# A nanobody interface on a Cytobacillus transglycosylase

A helical methionine, approached by all three CDRs of the starting nanobody, marked the binding site on this target, a transglycosylase from Cytobacillus (possibly one domain of it). All structures and outcomes described here were computed predictions, and none was measured in a laboratory.

Target sequence: MAFNFVVCKGCKGKFRNKNTHKPFVGYYNREPVYKHFYSCPSCNYEHVIRLYHPTTNKWYDEVMCLDLSLCMHQYNIVEYQKTLIDYEIAIEELNKANNKIKRKLGLE

Starting nanobody: EVQLVESGGGLVQAGGSLRLSCVASGIIIDGTPLAWYRQPPGNERDWVATIVSRRTLYADSVKGRFTVSRDNAKNTLYLQMNSLEPEDTATYYCWDYFLLIWGQGTLVTVSS

Predicted starting complex, target first:
């Protein structure tokens, strides 16, 4: 059963229904950028899931695959620690890619 | 309303095949990381397969027998299950990594 509640960062209300939107928000390095988000039904606070762009897509895919690998290695300390290092690097690179696009397009 | 709804489960003999479907509503699945999990009777929910963009990943226990795919036009995630074994008996769930939601599940029973 799907029982996930979201606590809104804007109004602190709880809700379940997360209709998502993926509008075009501009270009970065001549490639389109899309913002994927859902809104709080009470206060309209936008909860951004991700930005889509070739530079962020690469690192988002890497982060997702490394997160799964951490679970697969949870009983192998050497592999877990190695994977964790790669995961943290991928997170940092994703954040850098997101921030470059946000600054260029004036996004929050 | 945002939902994931699984179907296609049933009773099948060992060695048989089934195709499970997970239809999404209120969500655009194109580019969304999605997974199949399963919960054997009396056991914890186990990861089966994940699709991330064009990459697919499988648990060792199903690799070579199961194939995850999606149809963006139908907003549907699929799990093709071949060479089924009694150990594959479980309720199968789809999972959306972005919204952190589960479907309601579809029961697969594999008889010997």
């Amino acid at each position: 059963m799907a029982f996930n509640f979201v606590v809104c960062k804007g109004c602190k209300g709880k809700f379940r229904n997360k209709n998502t939107h993926k509008p075009f928000v501009g270009y970065y390095n001549r490639e389109p950028v899309y913002k994927h988000f859902y809104s709080c039904p009470s206060c309209n606070y936008e909860h951004v899931i991700r930005l889509y762009h070739p530079t962020t897509n690469k690192w988002y895919d890497e982060v997702m695959c490394l997160d799964l690998s951490l679970c697969m290695h949870q009983y192998n300390i050497v592999e877990y620690q190695k994977t964790l290092i790669d995961y943290e690097i991928a997170i940092e690179e994703l954040n850098k890619a997101n921030n470059k696009i946000k600054r260029k397009l004036g996004l929050e | 309303e945002v939902q994931l709804v699984e179907s296609g489960g049933g009773l099948v003999q060992a060695g048989g095949s089934l195709r499970l479907s997970c239809v999404a509503s209120g969500i655009i699945i194109d580019g969304t990381p999605l997974a199949w999990y399963r919960q054997p009777p009396g056991n914890e929910r186990d990861w089966v397969a994940t699709i991330v963009s064009r990459r697919t990943l499988y648990a060792d226990s199903v690799k070579g027998r199961f194939t995850v795919s999606r149809d963006n036009a139908k907003n549907t995630l699929y799990l093709q299950m071949n060479s089924l074994e009694p150990e594959d008996t479980a309720t199968y769930y789809c999972w959306d990594y972005f919204l952190l939601i589960w479907g309601q599940g579809t029961l697969v029973t594999v008889s010997s």

Numbering is sequential along each chain, without an antibody scheme. The methionine, target M64, shared a helical face with D61, C65 and L68, against which the binder's CDR2 lay. CDR3 also reached a strand surface (H36, Y38, I49, R50) and loop residues N4, K18 and T20. Each candidate carried one binder mutation and was compared with the working design, the best up to that point.

## CDR1 and the flanks of CDR3

T32K replaced a CDR1 threonine that only grazed target H36 and Y52. The mutation was predicted to be highly damaging, and no reliable binding pose emerged. A long, charged lysine may have been hard to accommodate there, although the sparse original contacts did not explain so large an effect.

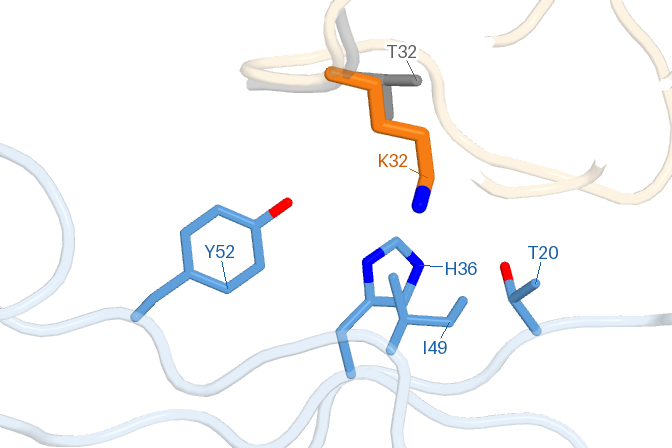
T32K laid onto the earlier design's pose near target T20, H36, I49 and Y52, with the old side chain gray, the new one orange and target residues blue. Dashes in these pictures mark polar contacts in a single prediction; the description keeps to bonds found in a majority of the models.

L100Y altered a CDR3 residue whose backbone hydrogen-bonded to target N4. It was predicted to be harmless but no improvement, and was not kept. The bond persisted, as might be expected of a main-chain interaction. New contacts from binder I28 to target T20 and H21, and from the G31 backbone to target Y52, brought no net benefit.

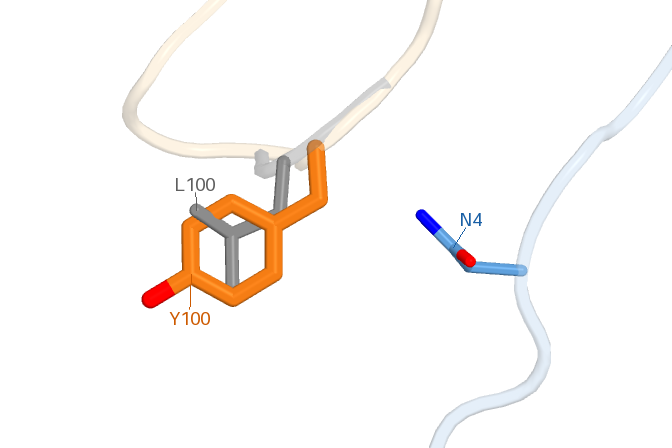
L100Y beside target N4.

At the base of CDR3, W95L removed a tryptophan with no consistent target contact. The prediction was that this would be harmful, and the candidate could not be placed confidently on the target. Direct contacts offered no explanation, but the large ring may have supported the loop's shape.

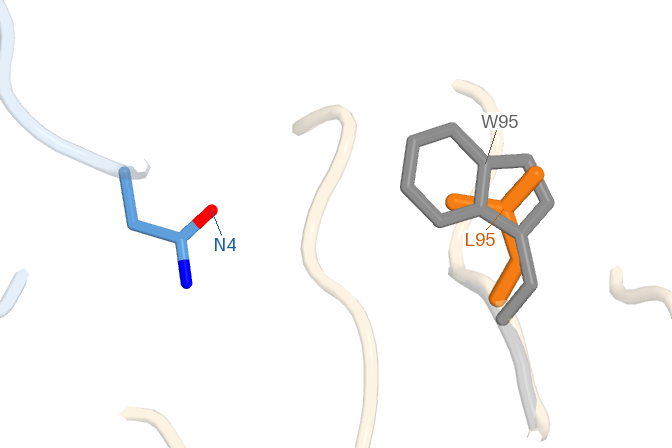
W95L with target N4.

## The helical face and the adjoining strand

T50V changed a CDR2 threonine that rested against target L68. This mutation was predicted to be harmful, leaving the pose uncertain. Valine is about the same size but has a methyl in place of the hydroxyl, so the polar group may have mattered, perhaps within the nanobody itself.

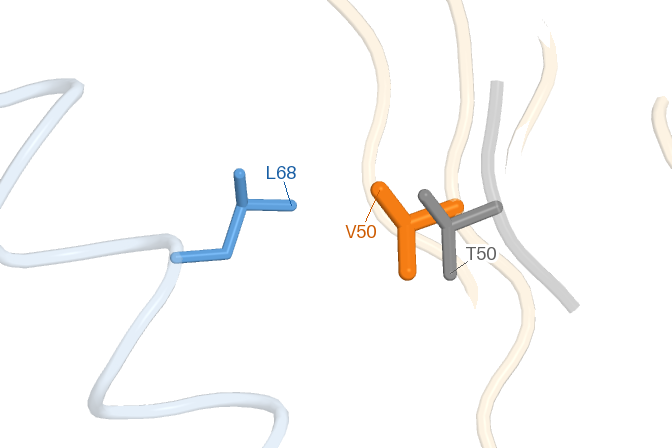
T50V next to target L68.

F98Y added a hydroxyl to the CDR3 phenylalanine that lay against target H36, I49, R50 and Y60. It was predicted to be highly advantageous and entered the working design. Y98 gave up the H36 and Y60 contacts, stayed against I49 and R50, and formed a hydrogen bond to R50. The gain probably came from adding a polar anchor while preserving the ring's packing on the strand.

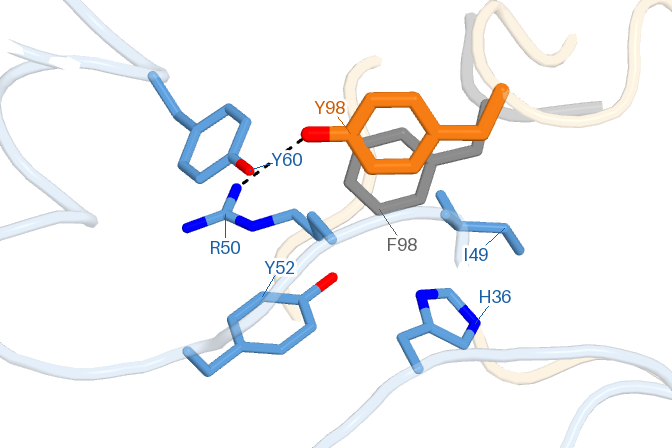
F98Y among target H36, I49, R50, Y52 and Y60.

Y97R substituted the neighboring CDR3 tyrosine, which leaned on target M64. The result was predicted to be severely damaging, with no dependable pose. Methionine sulfur pairs well with aromatic rings, and a flexible, charged arginine was probably a poor replacement for that surface.

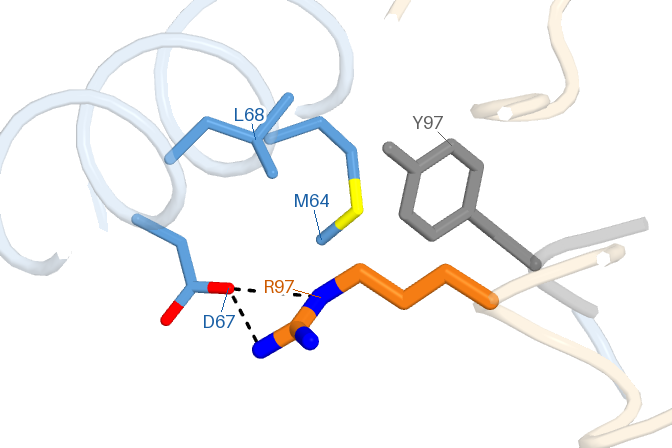
Y97R near target M64, D67 and L68.

In CDR2, R55K exchanged an arginine that formed a salt bridge with target E62 and touched C65. It was predicted to be tolerated, without advantage, so arginine stayed. Lysine retained the C65 contact but not the salt bridge, while binder L57 took over from V52 in touching C65. The salt bridge therefore seemed to contribute little.

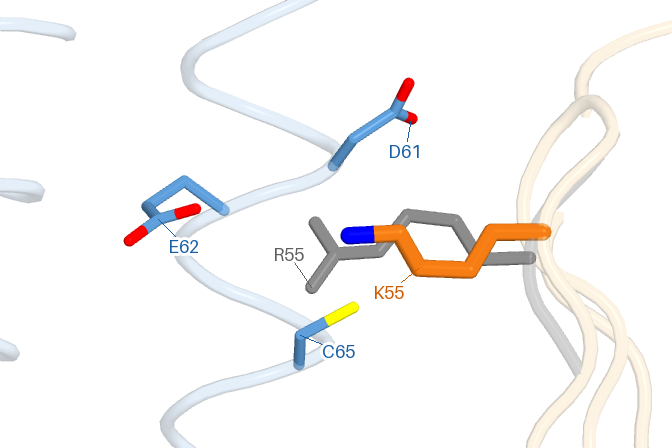
R55K with target D61, E62 and C65.

## CDR3 between the target's strands and loops

L99F enlarged a CDR3 leucine that contacted target K18, T20 and Y38 and made a backbone hydrogen bond to K18. This was predicted to be very harmful. The phenylalanine reached N17, T20, Y38 and I49 but lost the hydrogen bond. Binder V2 left target K18 and N19, and Y97 left M64, losses that new CDR1 contacts with target R50, Y52 and Y60 did not offset. The ring was probably too bulky and displaced the surrounding residues.

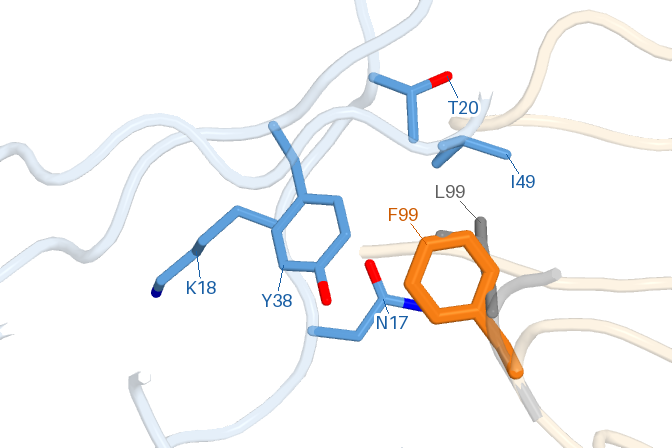
L99F among target N17, K18, T20, Y38 and I49.

Y98L removed the tyrosine that lay on target I49 and R50 and hydrogen-bonded to R50. A strongly damaging effect was predicted. Leucine still touched I49 and R50 and also reached Y60, but the hydrogen bond was gone, and additional contacts from binder P33, L99 and W102 did not compensate. With phenylalanine and leucine both well behind tyrosine, hydrophobic packing alone appeared insufficient here.

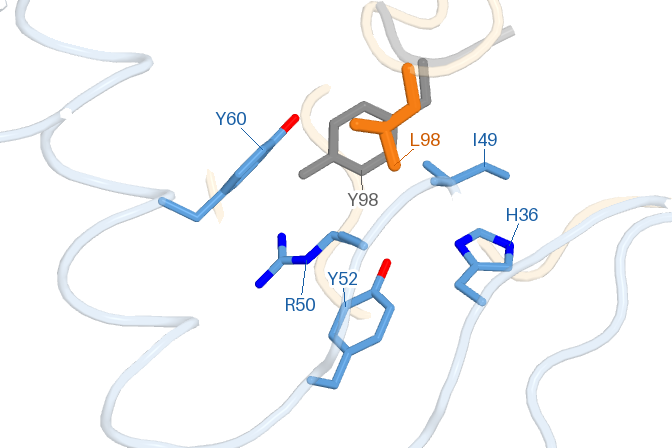
L98 in place of Y98, with target H36, I49, R50, Y52 and Y60.

L99I moved the branch point of the leucine that met target K18, T20 and Y38 and bonded to K18 through its backbone. The mutation was predicted to be helpful and was carried forward. The pose shifted, with I99 resting on T20 and its backbone now bonding to N17. Binder V2 lost its N19 contact but formed a main-chain hydrogen bond with target K18, while L100 reached target V6 and the W102 backbone bonded to N4. Unlike phenylalanine, the compact, β-branched side chain may have let the binder's backbone settle against the target loops.

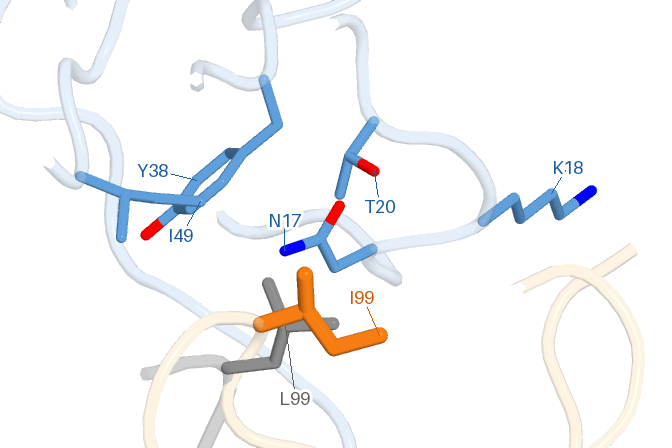
L99I among target N17, K18, T20, Y38 and I49.

## CDR2 along the helix

S53P replaced a CDR2 serine that by then made only marginal contact with target D61. It was predicted to be highly harmful. Proline pressed against D61, and new interactions included a salt bridge from binder R54 to that aspartate, while L100 lost target V6. These changes did not readily explain the outcome. Proline restricts the backbone and cannot donate a hydrogen bond, so it may have strained the CDR2 turn.

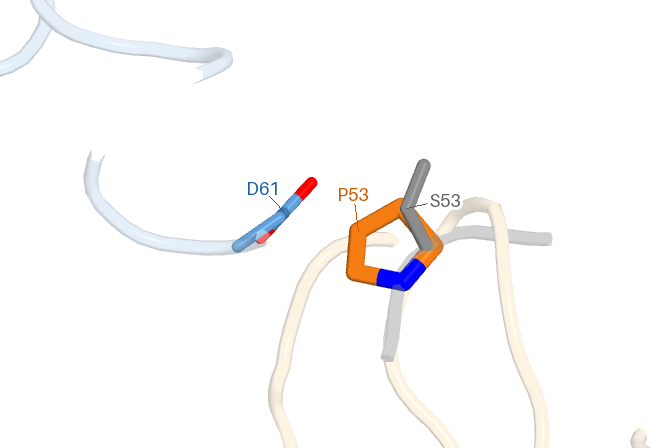
S53P beside target D61.

L57F enlarged a CDR2 leucine that sat against target L68. Predicted to be advantageous, it became part of the working design. The phenylalanine spanned C65, L68 and M72, which lie on successive turns of the helix. Its broad ring probably covered this nonpolar strip more fully than leucine had.

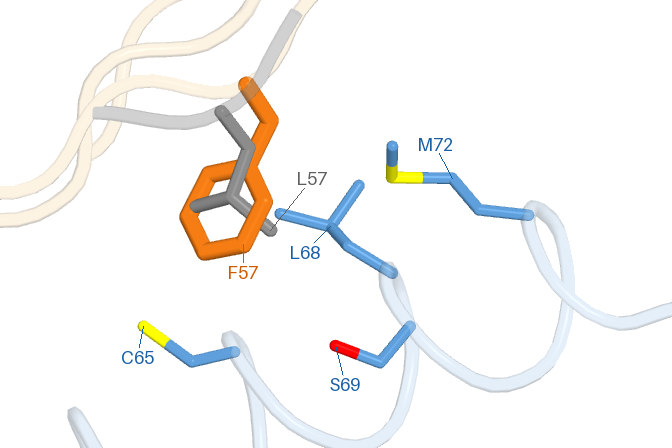
L57F against target C65, L68, S69 and M72.

## CDR1 near the strand and helix

G31N gave a side chain to a CDR1 glycine that had no persistent contact with the target. The change was predicted to be harmless, though of no benefit, and was set aside. Asparagine merely brushed target Y52, suggesting that there was room for it but little to engage.

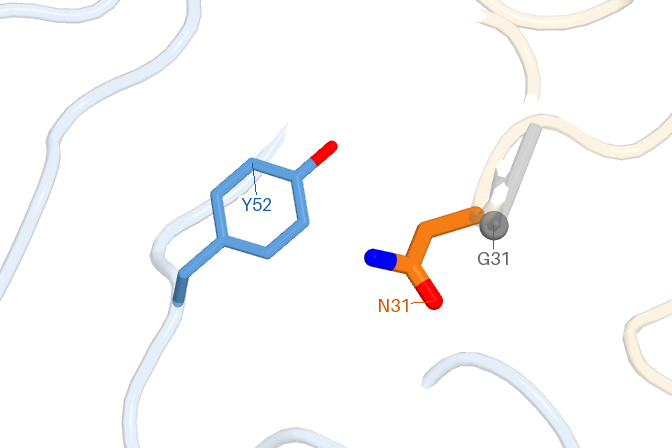
G31N near target Y52.

P33I replaced the CDR1 proline that rested on target M64. This candidate's mutation was predicted to be damaging. Isoleucine kept the M64 contact, and binder G31, W47 and I99 gained contacts, but W102 lost its packing against target F3. Proline may have served to hold CDR1 in shape, which another nonpolar residue could not reproduce.

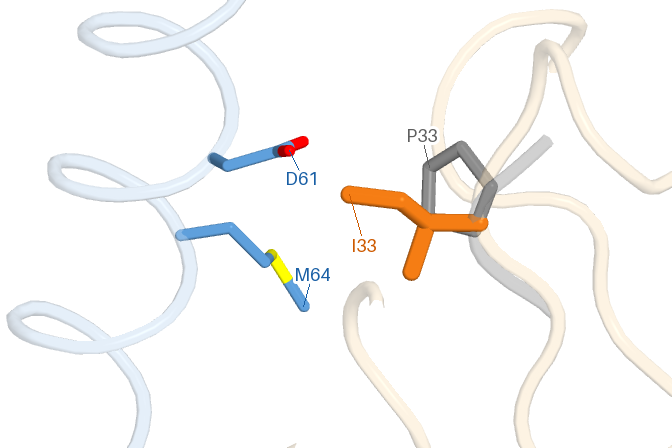
P33I with target D61 and M64.

## Side chains facing the helix and the N-terminal strand

F57M exchanged the CDR2 ring that covered target C65, L68 and M72 for a flexible chain. The exchange was predicted to be harmful. Methionine retained C65 and L68 but touched S69 instead of M72, and a hydrogen bond from binder S53 to target D61 did not make up the difference. Neither leucine nor methionine had reached M72, suggesting that phenylalanine's advantage lay in that extra coverage.

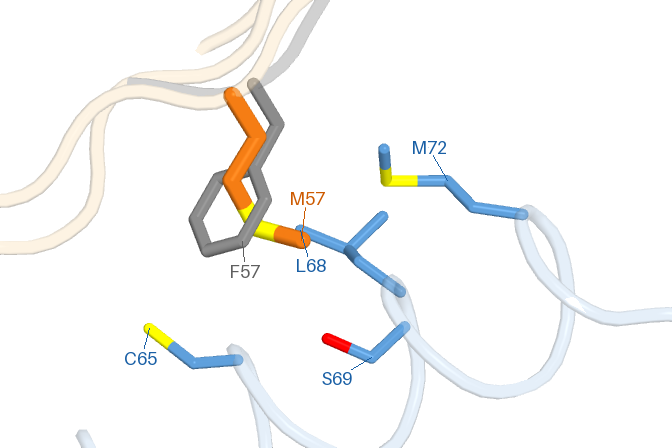
F57M along target C65, L68, S69 and M72.

Y97G deleted the CDR3 side chain that lay on target M64. The loss was predicted to be severely harmful. Glycine made no lasting target contact, binder R45 lost target F3, and I99 gained Y38 but lost its backbone bond to N17. Together with the arginine result, this suggested that the tyrosine both covered M64 and helped position CDR3.

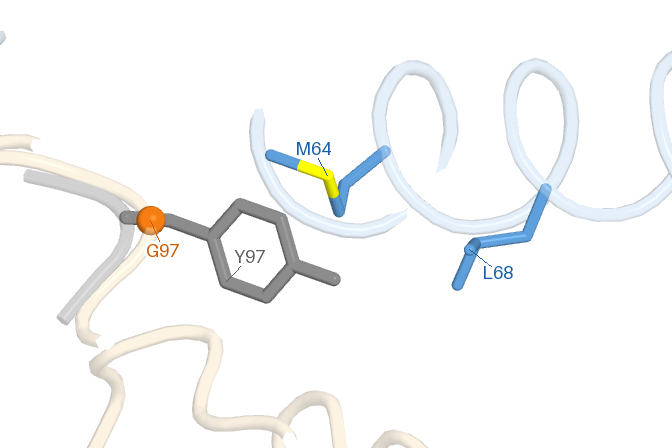
Y97G with target M64 and L68.

L100K introduced a charge at a CDR3 leucine that lightly touched target V6 and Y38. It was predicted to be tolerated, with no gain, and leucine was retained. Lysine packed against V6, presumably through its aliphatic stem. Since tyrosine had also been neutral here, side-chain identity seemed to matter little.

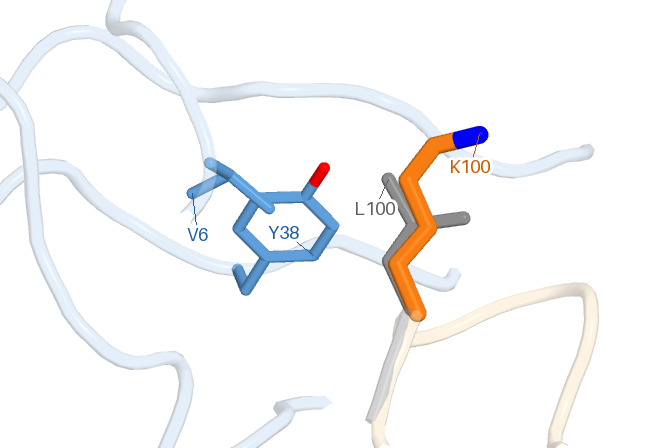
L100K beside target V6 and Y38.

## The resulting interface

The best design overall carried L57F/F98Y/L99I. Its modelled interface was confident, and the combination was predicted to be highly advantageous relative to the starting nanobody.

Final nanobody: EVQLVESGGGLVQAGGSLRLSCVASGIIIDGTPLAWYRQPPGNERDWVATIVSRRTFYADSVKGRFTVSRDNAKNTLYLQMNSLEPEDTATYYCWDYYILIWGQGTLVTVSS

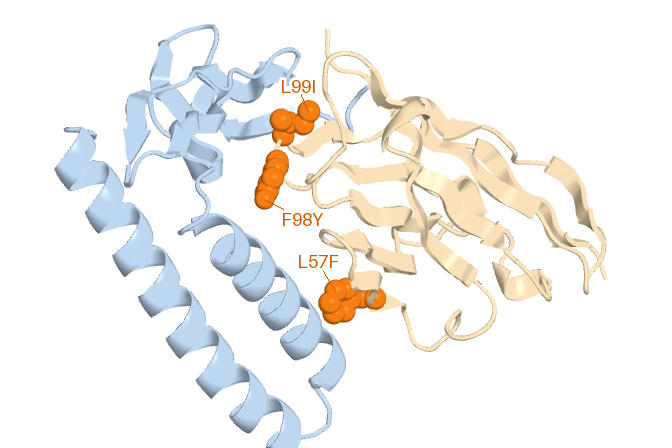
The final complex, with the target pale blue, the binder pale orange and side chains that differ from the start shown as orange spheres.

The predictions favored a binder that bridged the target's helix, strands and loops. On the strand, they favored tyrosine at binder position 98, packing on target I49 and R50 and hydrogen-bonding to R50. On the helix, they favored Y97 and P33 against target M64, T50 against L68, and an aromatic ring at 57 spanning C65, L68 and M72. At the loops, a compact, β-branched isoleucine at 99 did best, accompanied by backbone hydrogen bonds from the binder to target N4, N17 and K18.

Binder positions 31, 55 and 100 accepted the substitutions tried, without predicted gain. The predictions disfavored lysine at 32, proline at 53, phenylalanine at 99, and loss of the aromatic ring at 57, 97 or 98. They also favored leaving P33, T50 and W95 in place, possibly because these residues shaped the loops that presented the contact side chains.